The target is the bacterial enamine deaminase RidA: MKRSTVNPWPNPIFHDAGILVEDAKRLLFLNGQCAVSPQGESLYPGDMRAQMMGALDNLETVLEHANMSFANVVWMNTYVTDMAIFNEQVAAPMAERLADFDTRPPGVLSCVTVLARPELMIELQMIAAD

The starting nanobody, numbered sequentially rather than by an antibody scheme, was: DVQLVESGGGLVNPGGSLRLSCAASGRTYDAYRMGWFRQAPGKEREFVVAISWYTGTPDAVSLEGRFTISRDNAKNTVYLQINSLRPEDTAVYYCASGLYLLGGKYVIGGKKVYWGQGTLVTVSS

Co-folded model of the target and the binder:
Amino acid sequence: MKRSTVNPWPNPIFHDAGILVEDAKRLLFLNGQCAVSPQGESLYPGDMRAQMMGALDNLETVLEHANMSFANVVWMNTYVTDMAIFNEQVAAPMAERLADFDTRPPGVLSCVTVLARPELMIELQMIAAD
Amino acid sequence: DVQLVESGGGLVNPGGSLRLSCAASGRTYDAYRMGWFRQAPGKEREFVVAISWYTGTPDAVSLEGRFTISRDNAKNTVYLQINSLRPEDTAVYYCASGLYLLGGKYVIGGKKVYWGQGTLVTVSS
């Protein structure tokens, strides 16, 4: 697979405007993940940053079962219940964890009224390729 | 930075059990995936087990079911339980952070990689 970034503007924000994938052999579509334990319990109520990290842990678990890592991610949507909390406490730590894999996946950041459970504050969805 | 300190090593009899601890301090929110490696005399360091820091999901790929990993978030500590110890388990055991899966094996290679100094486990023969 060949993967390249597509940034038509000379000063992109911290996310690539696009990722071009050529000759992919495999595509992995990941279900949206929240900070839910292997036993199905919601984790870290009231702490969107810890919830973001738990959601990334769950996404990483799915990637690894497919023999992939965050380096293979080409798309990520982010859904939050409070944009001010996300901007102040979550955006930077999330970017830092993904930067370990040199990935700045394009996608959508949206605020929603509620996620599947009222205590969940952030949900992340990815697409990966190799 | 994250500092990792292992403890709990020592001399044990074959068939015994041992619990190793790895206490994390500093910027512990950067301790994403932690695990245990070991290095026997004259051998390369080998992966033992790993755990996802925030969900507590074991990501073990390899060794026999004698090795169990767990964590205690309140203490910022990861544990390795070793049961039915054998002389070939004699090694220095290292705690590490910054693991990822590559080609079916856990490797260290992220930008935020941290190691402990190691704790010696000796199983008498």

All structures and binding effects here are model predictions, and experiments might show something different.

## Step 1

Relative to the starting design, W53Q, T55S, L99I and K112D together were predicted to strongly disfavor complex formation. In CDR2, T55 had rested against the target's G54 and D57, and in CDR3, K112 had formed a salt bridge with its E96. Reversing that charge may have hurt, but no reliable pose emerged to show it. The starting design remained the incumbent.

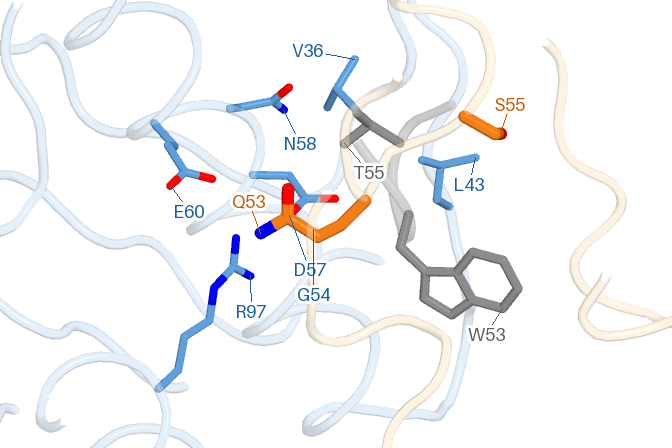
T55S and W53Q are overlaid on the earlier pose near target G54, D57 and N58, with old side chains gray, new ones orange and target residues blue. In every panel, a dashed line is a polar contact in that particular model; only those that persist from model to model count as bonds in the text.

## Step 2

Carrying R33K, the binder was expected to attach more firmly, and it became the incumbent. This CDR1 arginine had paired with the target's helical E60 and E64, whereas lysine paired with E64 alone. The binder's R27 also lost its salt bridge to target E96. These losses do not explain the gain, though the position kept a positive charge facing an acidic patch.

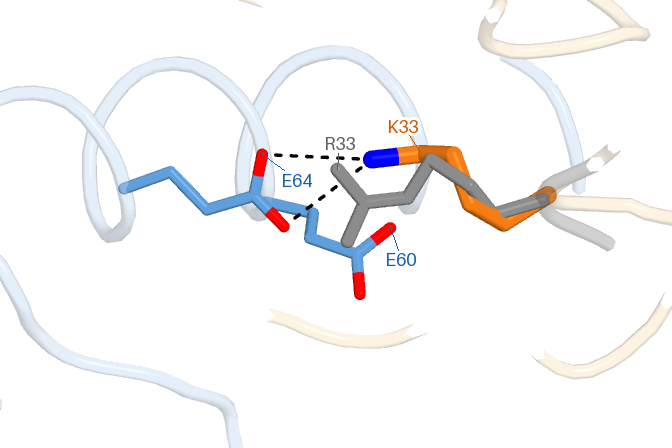
R33K is shown with target E60 and E64.

## Step 3

Next came Y32V, K33R, Y54W and G104F, giving a far looser predicted binder, which was set aside. Y32 had lain against the target's M53 and R97, while Y54 had nestled against its Y44, A50 and M53. Valine offers less reach and tryptophan needs more room, but without a credible pose these remained only possible causes.

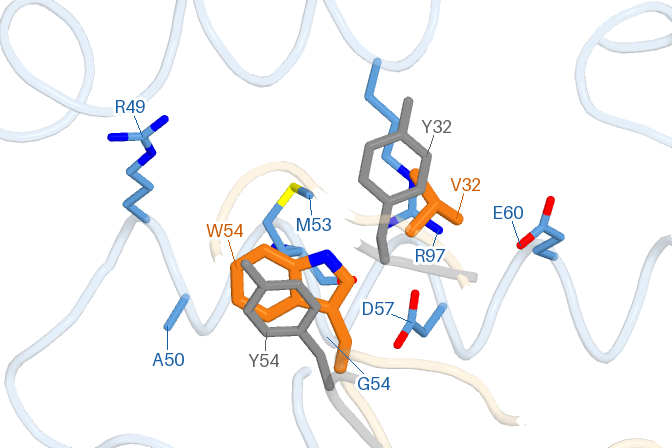
Y54W and Y32V are superimposed on the earlier pose near target A50, M53, D57 and R97.

## Step 4

The CDR3 replacements L99I, Y100G, L102I and K112R strengthened predicted binding and were all carried forward. R112 kept the salt bridge to target E96 and added one to D100, plausibly because its broad charged tip could span both. The binder's K111 also paired with target D102.

Y100G gave up contact with target F101, and the binder's G104 lost its hydrogen bond to target N67. Positions 99 and 102 made no lasting contact before or after. The credit belonged to the set.

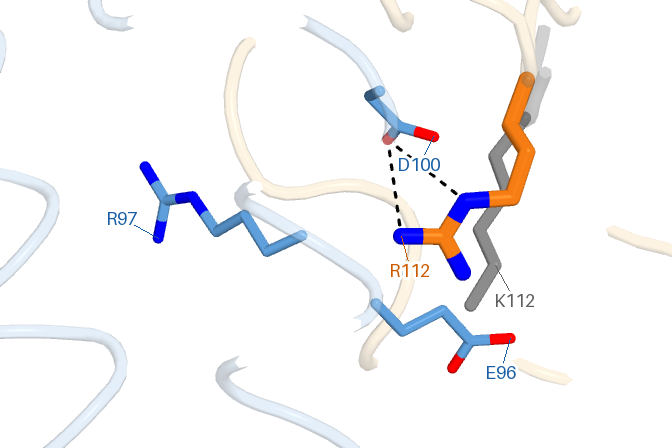
K112R is shown beside target E96, R97 and D100.

## Step 5

For T55S alone, the computed call was that binding went down, so threonine stayed. Serine preserved the backbone hydrogen bond with the target's D57 but no longer fitted against G54 and D57. It lacks threonine's methyl group, which probably helped fill the space that glycine leaves on the target helix.

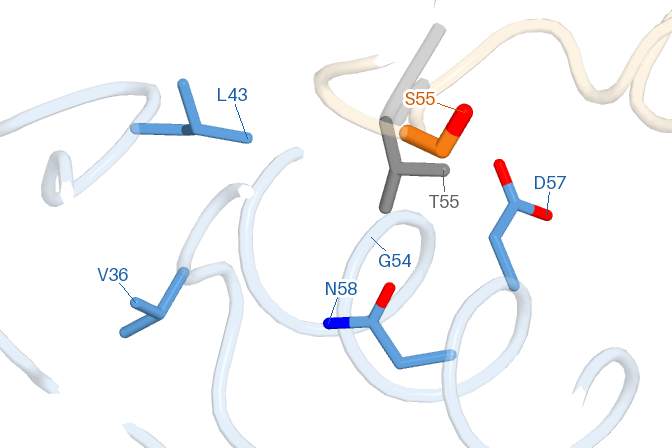
T55S is shown among target L43, G54, D57 and N58.

## Step 6

Y32E drew a prediction of much worse binding and was dropped. The tyrosine had leaned on the target's M53 and R97 and hydrogen-bonded to its D100. Glutamate still touched R97, but lost M53 and brought a negative charge close to D100. Elsewhere, binder T57 gained contact with target P38, while K111 lost its salt bridge to target D102. Repulsion and lost aromatic packing were the likely costs.

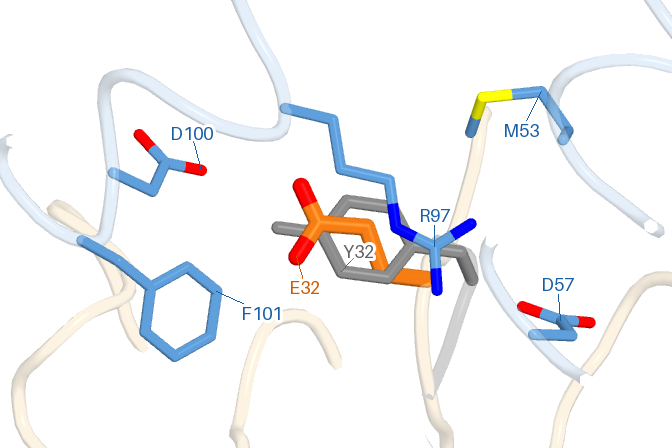
Y32E is shown near target M53, R97 and D100.

## Step 7

Relative to the incumbent, A31L, Y32R, Y106A and R112K seemed in the model to favor complex formation, and this variant took over. R32 formed a salt bridge with the target's D100, despite lying against the like-charged R97. K112 kept its bridge to target E96 but now only rested against D100.

L31 grazed target M53, and A106 surrendered the tyrosine's hydrogen bond and packing with target E64. Binder L101 traded packing on E64 for a backbone hydrogen bond, and T55 and T57 gained contact with target L43 and P38, respectively. Arginine's charge may have suited position 32, but its contribution was not isolated.

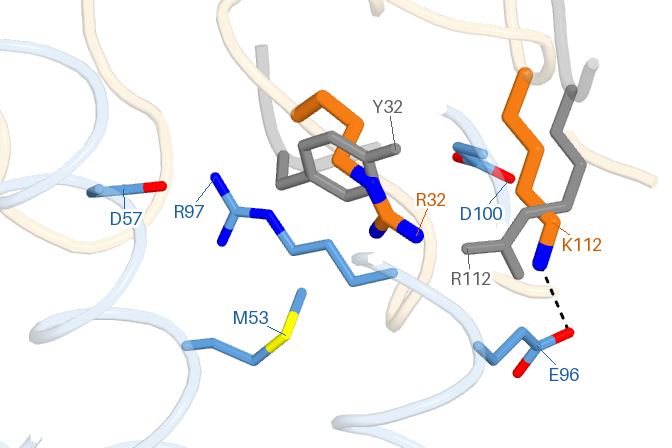
Y32R and R112K are shown with target M53, E96, R97 and D100.

## Step 8

Carrying G100R, L101P, G110D and K112D in CDR3, the binder was predicted to hold on much less firmly, and the incumbent stood. R100 gained contacts with the target's D100 and F101, but proline, which has no backbone NH, lost the hydrogen bond to target E64. D110 made no stable contact, and D112 exchanged the E96 salt bridge for a like-charge encounter with target D100.

The binder's K111 also came away from D100, and Y29 from target P93. Added negative charge and a stiffer loop could both have contributed.

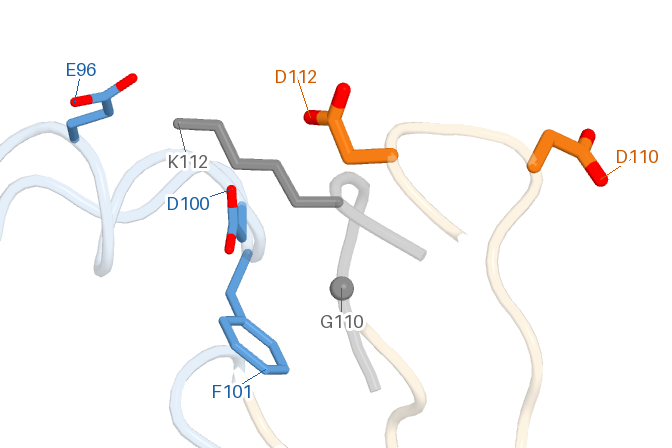
K112D and G110D are shown near target E96, D100 and F101.

## Step 9

With W53S, T55S, G100R and I102L under evaluation, the result was a far looser predicted binder that was not kept. W53 and G100 had only brushed the target, while I102 had rested on its N67. T55S had already been unfavorable alone, but with no dependable pose, the larger drop could not be traced.

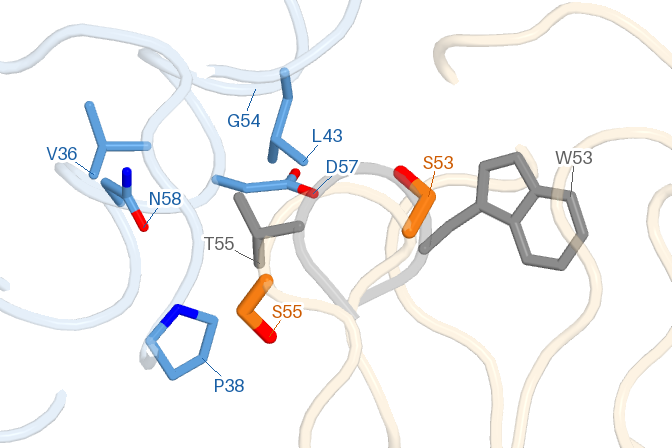
T55S and W53S are overlaid on the earlier pose near target P38, L43, G54 and D57.

## Step 10

Y29F, G109S, G110S and K112D left predicted binding about unchanged, so the incumbent stayed. In CDR1, F29 kept the tyrosine's contacts with the target's R49, M53 and P93, suggesting that the ring mattered more than the hydroxyl. S109 settled against target F101, and S110 skimmed D100.

D112 again lost the E96 salt bridge, and binder K111 lost its bonds to target D100 and D102. Either these links were dispensable or the other replacements compensated, so K112D alone probably did not explain the earlier drops.

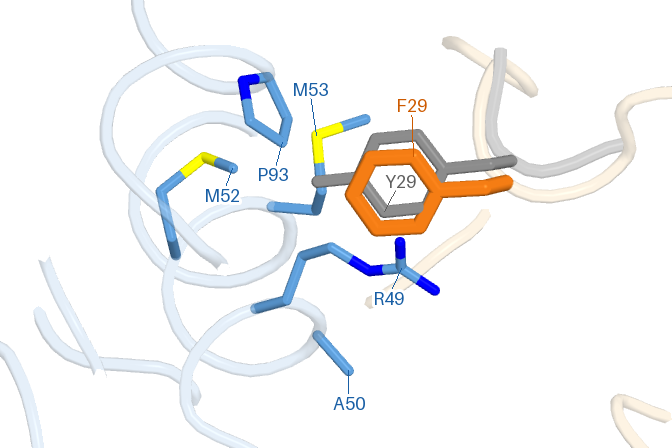
Y29F is shown against target R49, M53 and P93.

## Step 11

For R32Y, S52R, W53V and T57A, the modelled call was that binding fell sharply, and none was retained. In CDR2, S52 had simply touched the target's D57, while R52 added salt bridges to E60 and E64 and a hydrogen bond to T61. Y32 regained target M53 but gave up the D100 salt bridge, and binder K112 lost its packing on target E96. V53 and A57 kept their predecessors' contacts.

The contacts did not readily explain so large a fall, and new salt bridges were no guarantee of a better prediction.

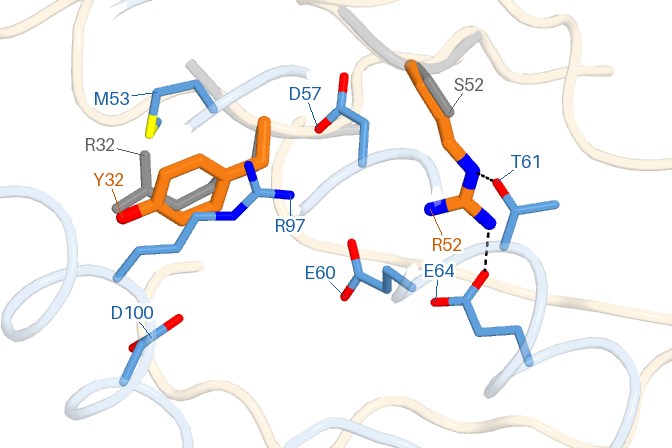
S52R and R32Y are shown with target D57, E60, E64, R97 and D100.

## Step 12

R32T, Y54D, T55M and L101M were computed to be far worse and were discarded. Threonine could not reproduce R32's salt bridge to the target's D100. Aspartate removed the Y54 ring that had covered target Y44, M53 and D57, and risked repelling D57. This was chemical inference, since the model could not place the binder with confidence.

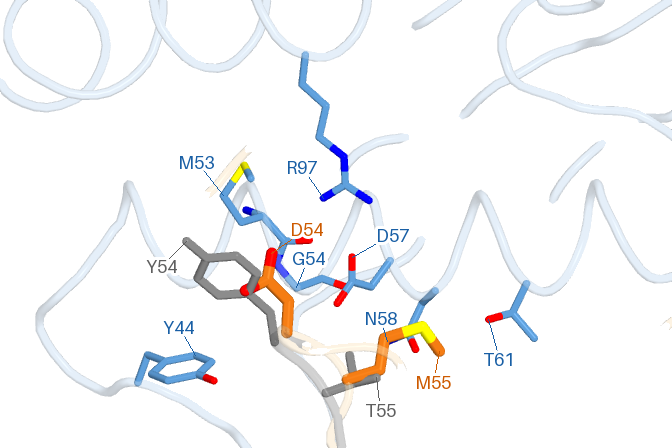
Y54D and T55M are superimposed on the earlier pose near target Y44, M53, G54 and D57.

## Step 13

Relative to the incumbent, K33R, S52Y, W53K and Y54W were predicted to disfavor the complex heavily, and were not adopted. K33R undid an earlier gain opposite the target's E64. S52Y and Y54W enlarged side chains that already sat against its D57, so crowding was plausible, though no trustworthy pose was available.

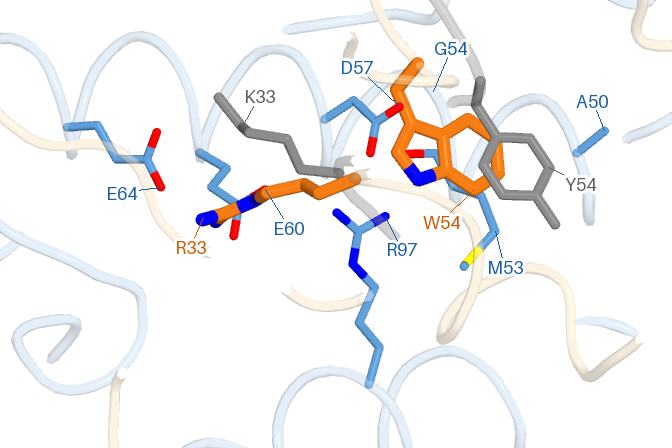
Y54W and K33R are overlaid on the earlier pose near target M53, D57, E60 and E64.

## Step 14

Carrying Y54D, T55Y, L101I and K111S, the binder was expected to attach far less firmly, leaving the incumbent in place. Besides removing the Y54 ring, this set put a bulky tyrosine where T55 had fitted against the target's L43 and G54. Serine also removed the charge with which K111 had paired with target D102. The binding mode was too uncertain to separate these effects.

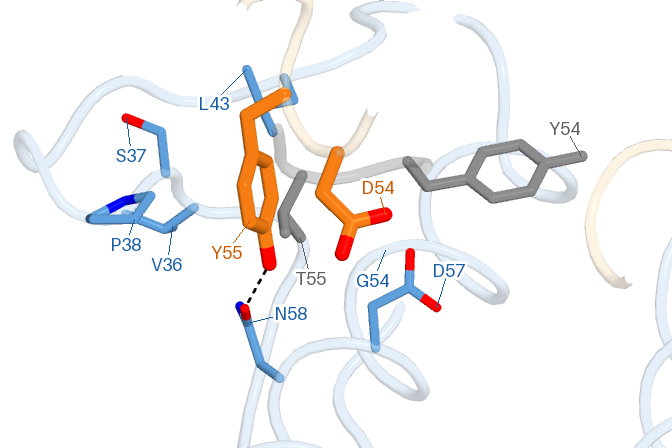
T55Y and Y54D are shown near target P38, L43, G54 and D57.

## Step 15

The combination of D30N, Y54S, G103L and K111R gave a much looser predicted binder, without a convincing pose, and was rejected. D30N removed a negative charge near the target's E96, and K111R conserved a positive one. However, serine could not cover the surface that Y54 had, and leucine may have strained the loop where G103 hydrogen-bonded through the backbone to target N67.

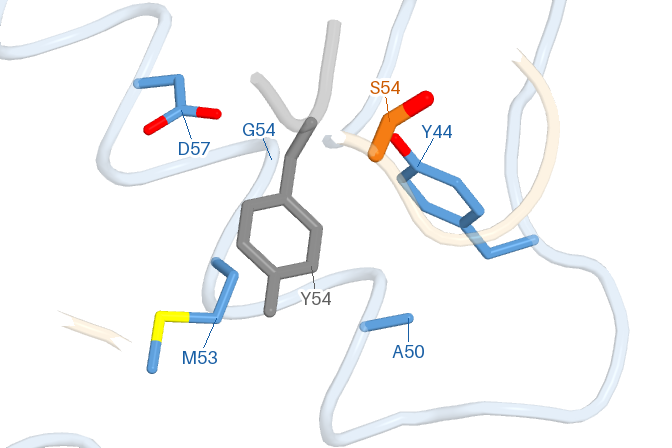
Y54S is shown with target Y44, M53 and D57.

## Step 16

R27L, Y54F, G103S and K111E greatly weakened predicted binding, and the incumbent stayed. R27L removed the charge that had paired with the target's E96, K111E reversed the one facing its D102, and G103S restricted a flexible position. Phenylalanine kept the ring at 54, but with these companions and no settled pose, the hydroxyl's importance remained unknown.

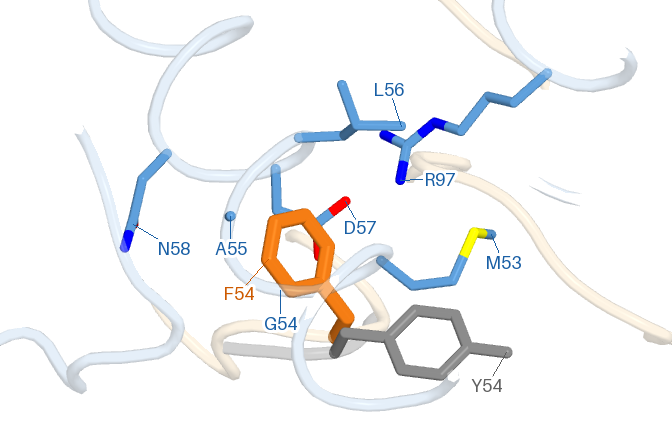
Y54F is superimposed on the earlier pose near target M53, G54 and D57.

## What the target wants

The best design came from step 7 and carried A31L, Y32R, R33K, L99I, Y100G, L102I and Y106A, with position 112 back at lysine. It had a confidently modelled interface and was predicted to bind far better than the start.

Its sequence was: DVQLVESGGGLVNPGGSLRLSCAASGRTYDLRKMGWFRQAPGKEREFVVAISWYTGTPDAVSLEGRFTISRDNAKNTVYLQINSLRPEDTAVYYCASGIGLIGGKAVIGGKKVYWGQGTLVTVSS

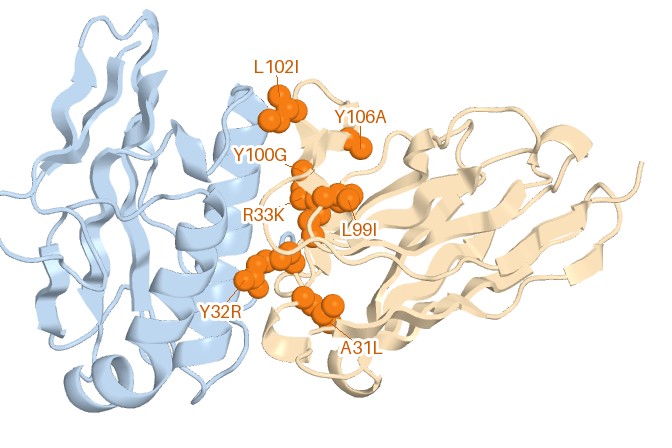
The final complex is shown with the target pale blue, the binder pale orange and side chains that differ from the start as orange spheres.

The predictions favored a close CDR2 fit around the target's L43, Y44, M53, G54 and D57, supplied by Y54 and T55. Threonine beat serine directly. Every variant that replaced Y54 lost its pose, although each carried other replacements too. An aromatic ring at binder position 29 suited the target's R49, M53 and P93.

Around this core, the predictions favored positive side chains facing the target's acids: K33 at E64, R32 at D100, K111 at D102, and R27 and K112 at E96. Position 112 appeared negotiable. In CDR3, L101 and G103 made backbone hydrogen bonds to target E64 and N67, and I102 rested on N67.

The clearest things to avoid were glutamate at 32, serine at 55 and a return to arginine at 33. With less certainty, the predictions also argued against replacing Y54, crowding positions 52 and 55, or putting proline at 101.